# Reshaping a minibinder against ribose 5-phosphate isomerase B

The starting design was a 94-residue helical minibinder modelled against ribose 5-phosphate isomerase B. All structures and outcomes here were computed, so experiments might tell a different story.

Target sequence: MASKIIAIACDHGGFGLKSTLVEELKKQGFDILDLGCNTTDSVDYPDYAYKLAQAIKDGQAERGIVVCGSGIGISIAVNRFPEVRCALIHDALGARMCREHNDANVIAFGDRMIGVATALDAMNVFLNTEFEGGRHARRVEKLSNPPV

Starting binder sequence: GRGRGRDDDESSEEFQRELERAAEAFAAFLKKNGLATYKAQVQTKARFAARLYLKARDEMSPEEIFREFLAERYSKRKDVDIDEMARAMARALR

Predicted structure:
């Protein structure tokens, strides 16, 4: 049963880091919904961002990780979906804060921006830090209901 | 193979109707029991739990499925008795 599942996606620029994160998640007993890409050939990051965001929307996974070269573009893309709260993070403090205050369900890394040891540390904090709720819940709910 | 003996075409209208029904029941349950704190969180958790249930129900009892779901997510919550909550969540299907 896939009760412990993480969705993960990248473009070609994030493939190396994604591969390392997948290996670590498997060691920790996660089932991986690997939505690609699985190549170093050039691809368009929104295609993979949207696959992951749709998987969150559909309930295939509760949480996800996205990776591109800088992390920026893929984070922008997944955040087009109101079901996604993606934080572009650079260290464990960012991972903790985005969980505690923002109930981030997706984190983004830049393969060119973060070292592997720092990314693994941040990923573990993301996976093991609870949302604080309280006053934060009211603010976070507004993210899902922007003015139209 | 996804390990089910039933038609598990997730694009089928029947699967989607069952998913929505189960998700509604679980959303009410999660909200009532303080297992999610705002609407969007309730909706995401409920849909995940519903899909998990639909894909595992031929191999596991509802209580077994929800015990695993709850243990993975609430084992650090001192106010949550995982066994009692799993039984209650299984009853919410009715």
């Amino acid at each position: 049963m896939a009760s412990k599942i993480i969705a993960i996606a990248c473009d070609h620029g994030g493939f190396g880091l994604k591969s390392t994160l997948v290996e670590e998640l498997k060691k920790q007993g996660f089932d991986i919904l690997d939505l690609g890409c699985n190549t170093t050939d050039s691809v368009d990051y929104p295609d993979y961002a949207y696959k992951l965001a749709q998987a969150i929307k559909d309930g295939q996974a509760e949480r996800g990780i996205v990776v591109c070269g800088s992390g920026i573009g893929i984070s922008i893309a997944v955040n087009r979906f109101p079901e996604v709260r993606c934080a572009l993070i650079h260290d464990a403090l960012g991972a903790r804060m985005c969980r505690e205050h923002n109930d981030a369900n997706v984190i983004a890394f830049g393969d060119r921006m973060i070292g592997v040891a720092t990314a693994l540390d941040a990923m573990n904090v993301f996976l093991n830090t609870e949302f604080e709720g309280g006053r934060h819940a009211r603010r976070v709910e507004k993210l899902s209901n922007p003015p139209v | 193979g996804r390990g089910r003996g039933r038609d598990d075409d997730e694009s089928s209208e029947e699967f989607q109707r069952e998913l929505e029904r189960a998700a509604e029941a679980f959303a009410a349950f999660l909200k009532k029991n303080g297992l999610a704190t705002y609407k969007a969180q309730v909706q995401t958790k409920a849909r995940f739990a519903a899909r998990l249930y639909l894909k595992a129900r031929d191999e596991m009892s509802p209580e077994e499925i929800f015990r695993e779901f709850l243990a993975e997510r609430y084992s650090k919550r001192k106010d949550v008795d995982i066994d009692e909550m799993a039984r209650a969540m299984a009853r919410a299907l009715r």

The binder met the target mainly through its third helix. Just before that helix, Tyr38 reached the target's Arg85 and Asp103, while farther along, Phe48 lay against the target's N-terminal residues and its Gly59–Glu62 loop. The binder's fourth helix added contacts near the target's N-terminus, and its Arg73 formed a salt bridge with the target's Glu62.

Each variant added one substitution to the working design, the best found up to that point, and was compared with it.

## 1. Y38W

The binder's loop residue Tyr38 hydrogen-bonded to the target's Arg85 and Asp103 and touched Phe131, Ala137, Val140 and Glu141. With tryptophan there, predicted binding was stronger, and Y38W entered the working design.

Trp38 kept a hydrogen bond to Asp103 and lay against Glu83, Arg85 and Val140, while the binder's Thr37 took over the contacts with Phe131 and Ala137. The indole probably suited this site because it combines a broad face with a hydrogen-bond donor.

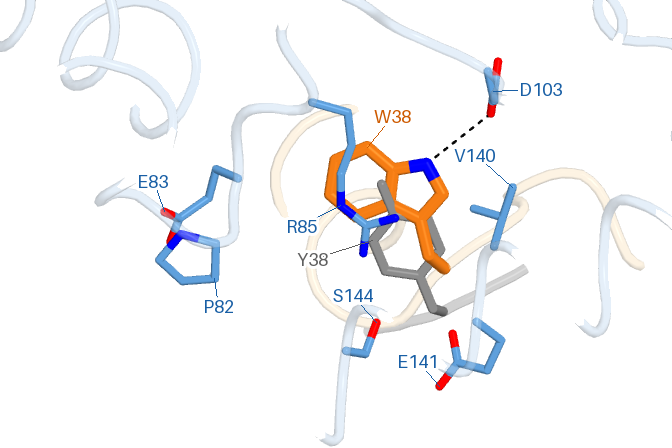
Y38W near the target's Arg85, Asp103 and Val140, with the old binder laid onto the new pose; in the close-ups, the old side chain is gray, the new one orange and target residues blue. Each close-up shows one of several predicted models, with close polar atoms joined by dashes; the text counts only contacts that most of the models share.

## 2. K45T

Lys45, in the binder's third helix, formed a salt bridge with the target's Glu62. Threonine in its place ranked far worse and was dropped.

Thr45 still hydrogen-bonded to Glu62, but a short, neutral side chain was apparently a poor replacement for a long, positive one beside this carboxylate.

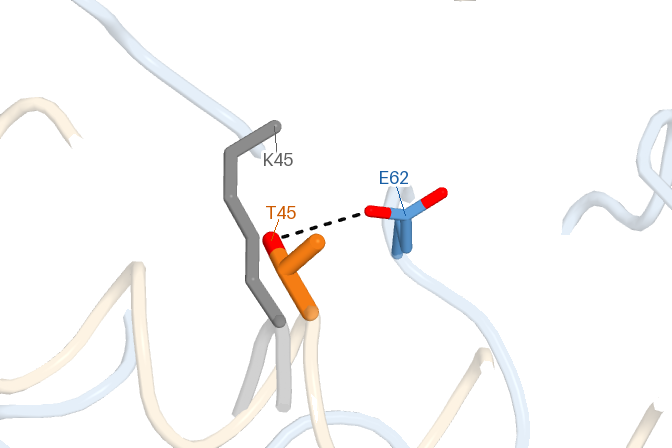
K45T beside the target's Glu62.

## 3. Q41A

One turn earlier, the binder's Gln41 hydrogen-bonded to the target's Asp103. The modelled interaction became much weaker with alanine, so glutamine stayed.

Ala41 had no lasting contact with the target, and the binder's Lys39 lost its backbone hydrogen bond to Glu141. The glutamine amide may have helped hold this whole end of the helix in place.

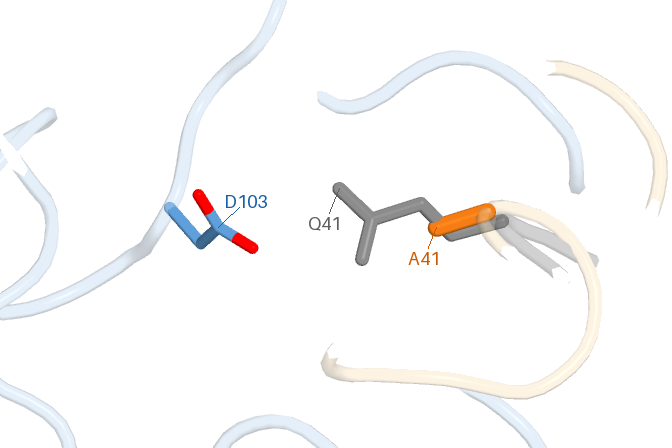
Q41A beside the target's Asp103.

## 4. A40E

Near the start of the third helix, the binder's Ala40 touched only the target's Glu83. Glutamate was predicted to be beneficial, and the working design now carried Y38W and A40E.

Glu40 formed a salt bridge with Arg85, hydrogen-bonded to Ser144 and rested against Pro82 and Glu83. The binder's Lys39 also gained contacts with Ser144 and Asn145. The longer, acidic side chain likely helped by reaching polar partners that alanine could not use.

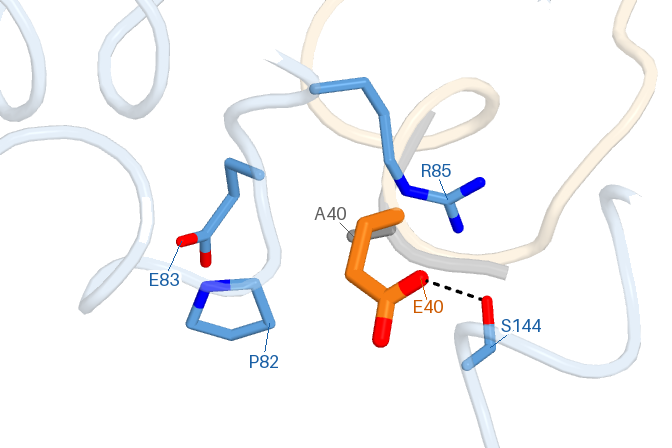
A40E among the target's Pro82, Glu83, Arg85 and Ser144.

## 5. E68F

In the binder's fourth helix, Glu68 touched the target's Met1 and hydrogen-bonded to Ser3. Phenylalanine was predicted to be neutral and was not adopted.

Phe68 touched both residues without the hydrogen bond, and the binder's Ile65 lost contact with Met1. Any gain from the ring may have been offset by those losses.

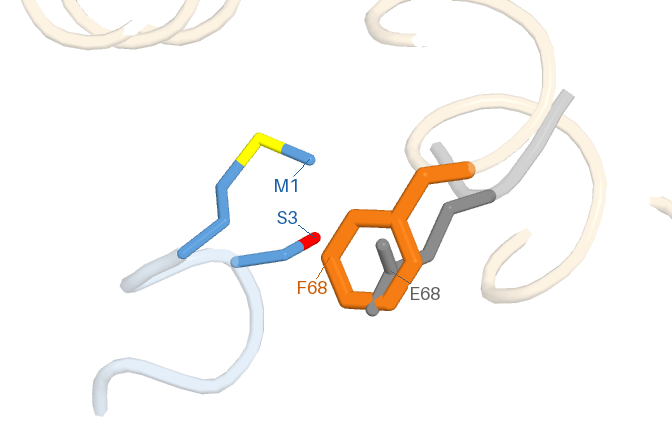
E68F beside the target's Met1 and Ser3.

## 6. E40S

The binder's Glu40, which paired with the target's Arg85 and also met Pro82, Glu83 and Ser144, was changed to serine. Predicted binding weakened, and glutamate was retained.

Ser40 touched only Glu83, much as alanine had, and the binder's Lys39 lost Ser144 and Asn145. Polarity alone seemed insufficient without glutamate's length and charge.

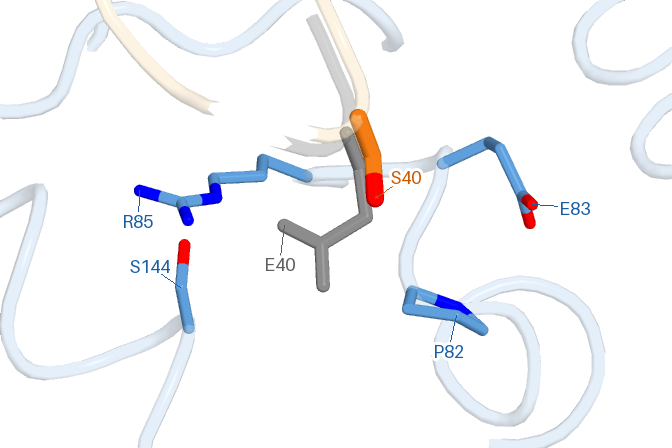
E40S with the target's Pro82, Glu83, Arg85 and Ser144.

## 7. T44S

Thr44, in the binder's third helix, sat against the target's Ile56, Lys57 and Glu83. The serine variant ranked worse and was set aside.

Ser44 retained only Lys57. The binder's Trp38 and Gln41 also lost their hydrogen bonds to Asp103, and Glu40 lost its salt bridge. Threonine's methyl group may have filled space that kept the helix seated.

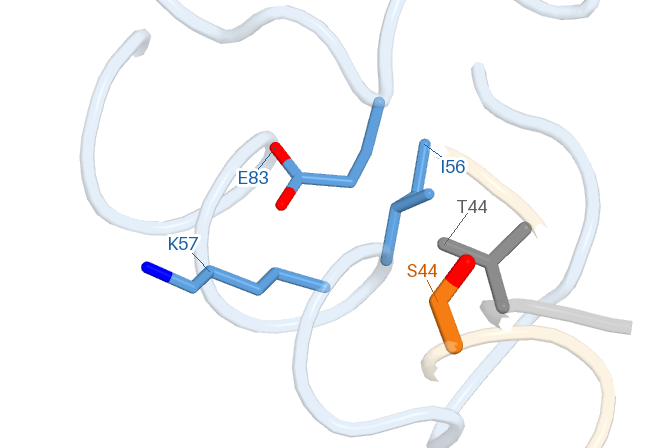
T44S near the target's Ile56, Lys57 and Glu83.

## 8. K39H

At the start of the third helix, the binder's Lys39 touched the target's Ser144 and hydrogen-bonded to Asn145. Histidine left predicted binding about the same, and lysine remained.

His39 made a backbone hydrogen bond to Glu141 instead, and the binder's Thr37 regained one to Asp103. These alternatives may have compensated for the lost contacts.

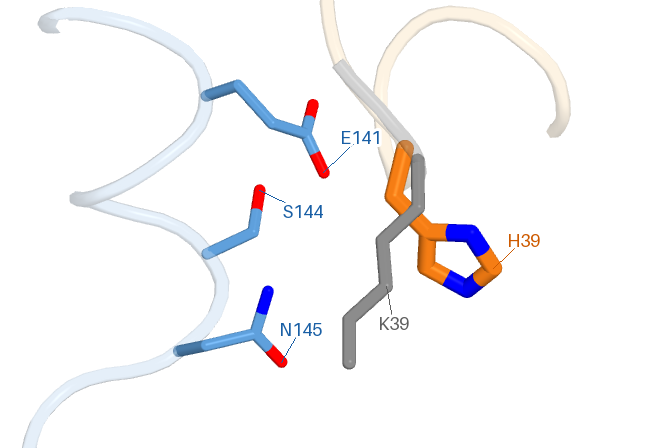
K39H near the target's Glu141, Ser144 and Asn145.

## 9. F48M

The binder's Phe48 spread across the target's Ser3, Ile5 and Gly59–Glu62 loop. Methionine was predicted to be deleterious and was not kept.

Met48 reached only Ala61 and Glu62. Although also hydrophobic, its narrow, flexible chain probably could not cover the surface that the flat ring had.

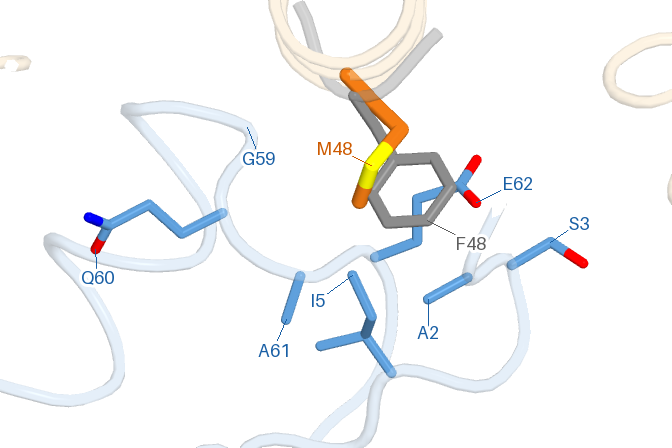
F48M against the target's Ser3, Ile5 and Gly59–Glu62.

## 10. Y74D

Tyr74, in the binder's fourth helix, had no persistent contact with the target. Replacing it with aspartate made predicted binding much weaker, and the variant was discarded.

Asp74 did not engage the target either, so direct contacts did not explain the result. Elsewhere, the binder's Glu40 lost its salt bridge and Arg73 its hydrogen bond to the backbone of Ser3. The tyrosine may have supported the binder's own fold.

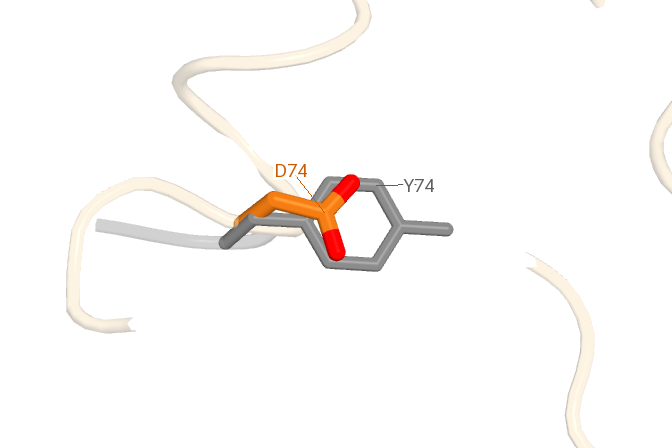
Y74D, with no target residue close enough to be drawn.

## 11. E72S

Also in the fourth helix, the binder's Glu72 lay against the target's Lys4. The serine variant ranked about level with the working design, which stayed unchanged.

Ser72 lost that contact, while the binder's Ser75 gained a hydrogen bond to Glu130. The Lys4 contact therefore looked dispensable, or at least easily compensated.

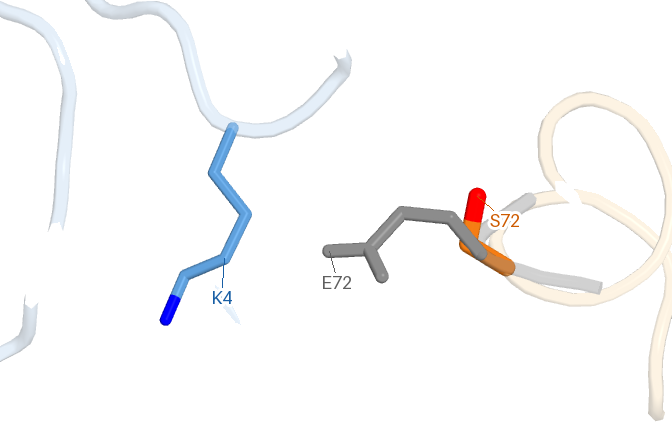
E72S near the target's Lys4.

## 12. K39R

The binder's Lys39, in contact with the target's Ser144 and Asn145, was exchanged for arginine. The modelled interaction was essentially unchanged, so lysine was kept.

Arg39 preserved both contacts and added a hydrogen bond to the backbone of Ser144. Together with the histidine result, this suggested a tolerant position where an extra hydrogen bond counted for little.

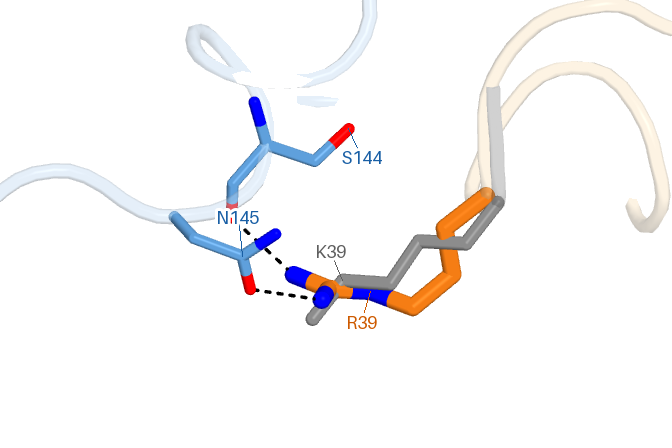
K39R beside the target's Ser144 and Asn145.

## 13. E72P

Proline replaced the binder's Glu72, whose only target partner was Lys4. This variant ranked far worse and was rejected.

Pro72 lost the Lys4 contact, but so had serine, without penalty. More likely, proline distorted the fourth helix, since it lacks the backbone NH needed for helical hydrogen bonding. Consistent with a wider shift, the binder's distant Trp38 and Glu40 lost their polar links to Asp103 and Arg85.

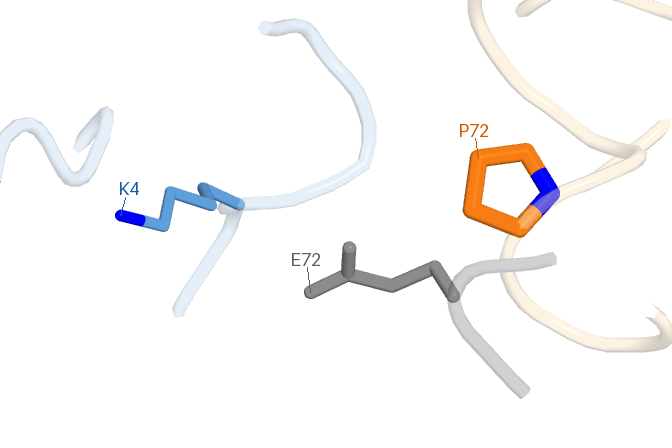
E72P near the target's Lys4.

## 14. T44I

The binder's Thr44, resting on the target's Ile56, Lys57 and Glu83, was changed to isoleucine. The modelled interaction grew stronger, and T44I joined Y38W and A40E in the working design.

Ile44 kept Ile56 and Glu83 and touched Glu62 in place of Lys57, while the binder's Trp38 gained contact with Asn105. The progression from serine through threonine to isoleucine suggested that nonpolar bulk suited the space beside Ile56.

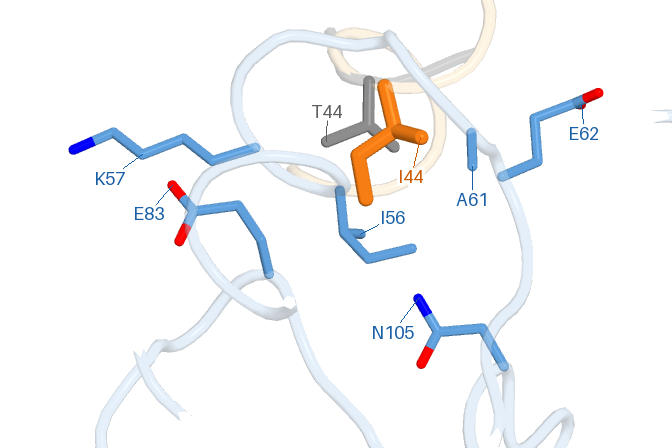
T44I among the target's Ile56, Lys57, Glu62 and Glu83.

## 15. R51M

In the binder's third helix, Arg51 hydrogen-bonded to the backbone of the target's Asp58 and lay along Gln60. Methionine was predicted to be strongly deleterious, and arginine stayed.

The variant could not be placed reliably on the target, leaving its contacts unknown. Methionine has no side-chain hydrogen-bond donor, so losing the link to Asp58 was a plausible cause, as was losing the charge.

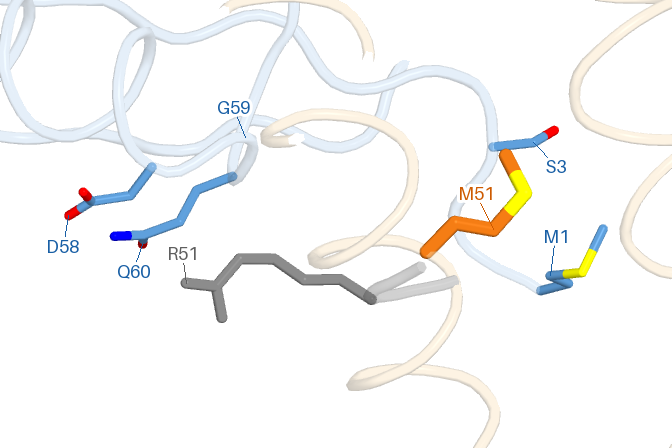
R51M near the target's Asp58, Gly59 and Gln60, with the variant laid onto the earlier design's pose.

## 16. F48I

Isoleucine took the place of the binder's Phe48, which covered the target's Ser3, Ile5 and Gly59–Glu62. Predicted binding was far weaker, so phenylalanine was retained.

No trustworthy arrangement of the complex emerged. With both methionine and isoleucine falling short, this patch appeared to need the size and flat shape of a ring as well as hydrophobicity.

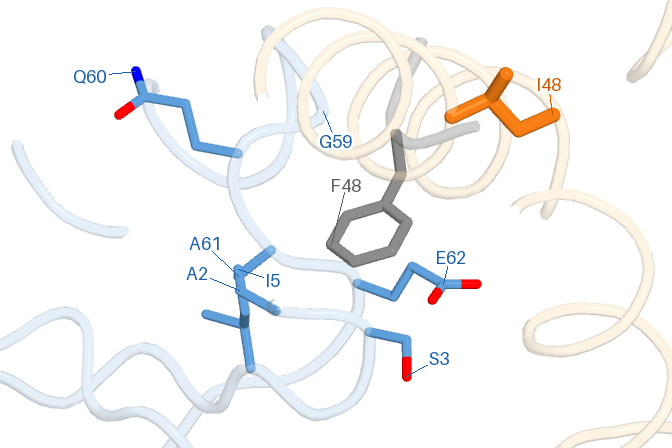
F48I near the target's Ser3, Ile5 and Gly59–Glu62, with the variant laid onto the earlier design's pose.

## 17. W38Y

The binder's Trp38, which hydrogen-bonded to the target's Asp103 and touched Glu83, Arg85, Asn105 and Val140, was returned to tyrosine. The variant ranked far worse, and tryptophan remained.

Its position on the target was too uncertain to assign contacts. Tyrosine had been accommodated in the starting design, so Glu40 and Ile44 may have favored an arrangement that depended on the indole, though their roles were not tested separately.

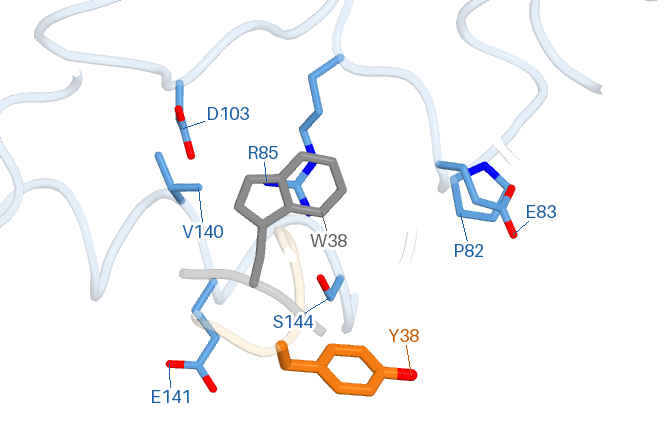
W38Y near the target's Arg85, Asp103 and Val140, with the variant laid onto the earlier design's pose.

## The resulting design

The best design carried Y38W, A40E and T44I. It ranked far better than the starting design, and its interface was predicted with confidence.

Final binder sequence: GRGRGRDDDESSEEFQRELERAAEAFAAFLKKNGLATWKEQVQIKARFAARLYLKARDEMSPEEIFREFLAERYSKRKDVDIDEMARAMARALR

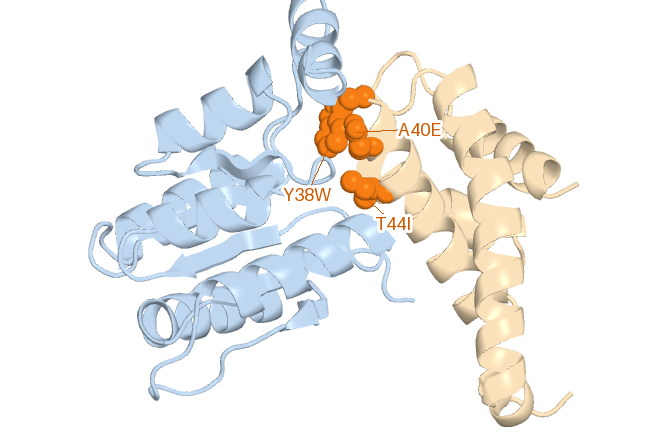
The whole final complex, with the target in pale blue, the binder in pale orange and the side chains that differ from the start as orange spheres.

## What this target wants from a binder

The predictions favored an interface carried by the binder's third helix and the loop before it. At one end, they preferred tryptophan at binder position 38 and glutamine at 41, both hydrogen-bonding to the target's Asp103, with glutamate at 40 pairing with Arg85. In the middle, they favored a bulky nonpolar residue at 44 against the target's Ile56 and a long, positive one at 45 for Glu62. Farther along, they called for phenylalanine at 48 over the target's Gly59–Glu62 loop and arginine at 51 to reach the backbone of Asp58.

Binder positions 39, 68 and 72 accepted some substitutions with no clear predicted gain. The predictions argued against shortening the side chains at 40, 41, 44 and 45, returning 38 to tyrosine, or putting the aliphatic residues tried at 48 and 51. They also disfavored proline at 72 and aspartate at 74, where the likely cost was to the helix that supported the interface.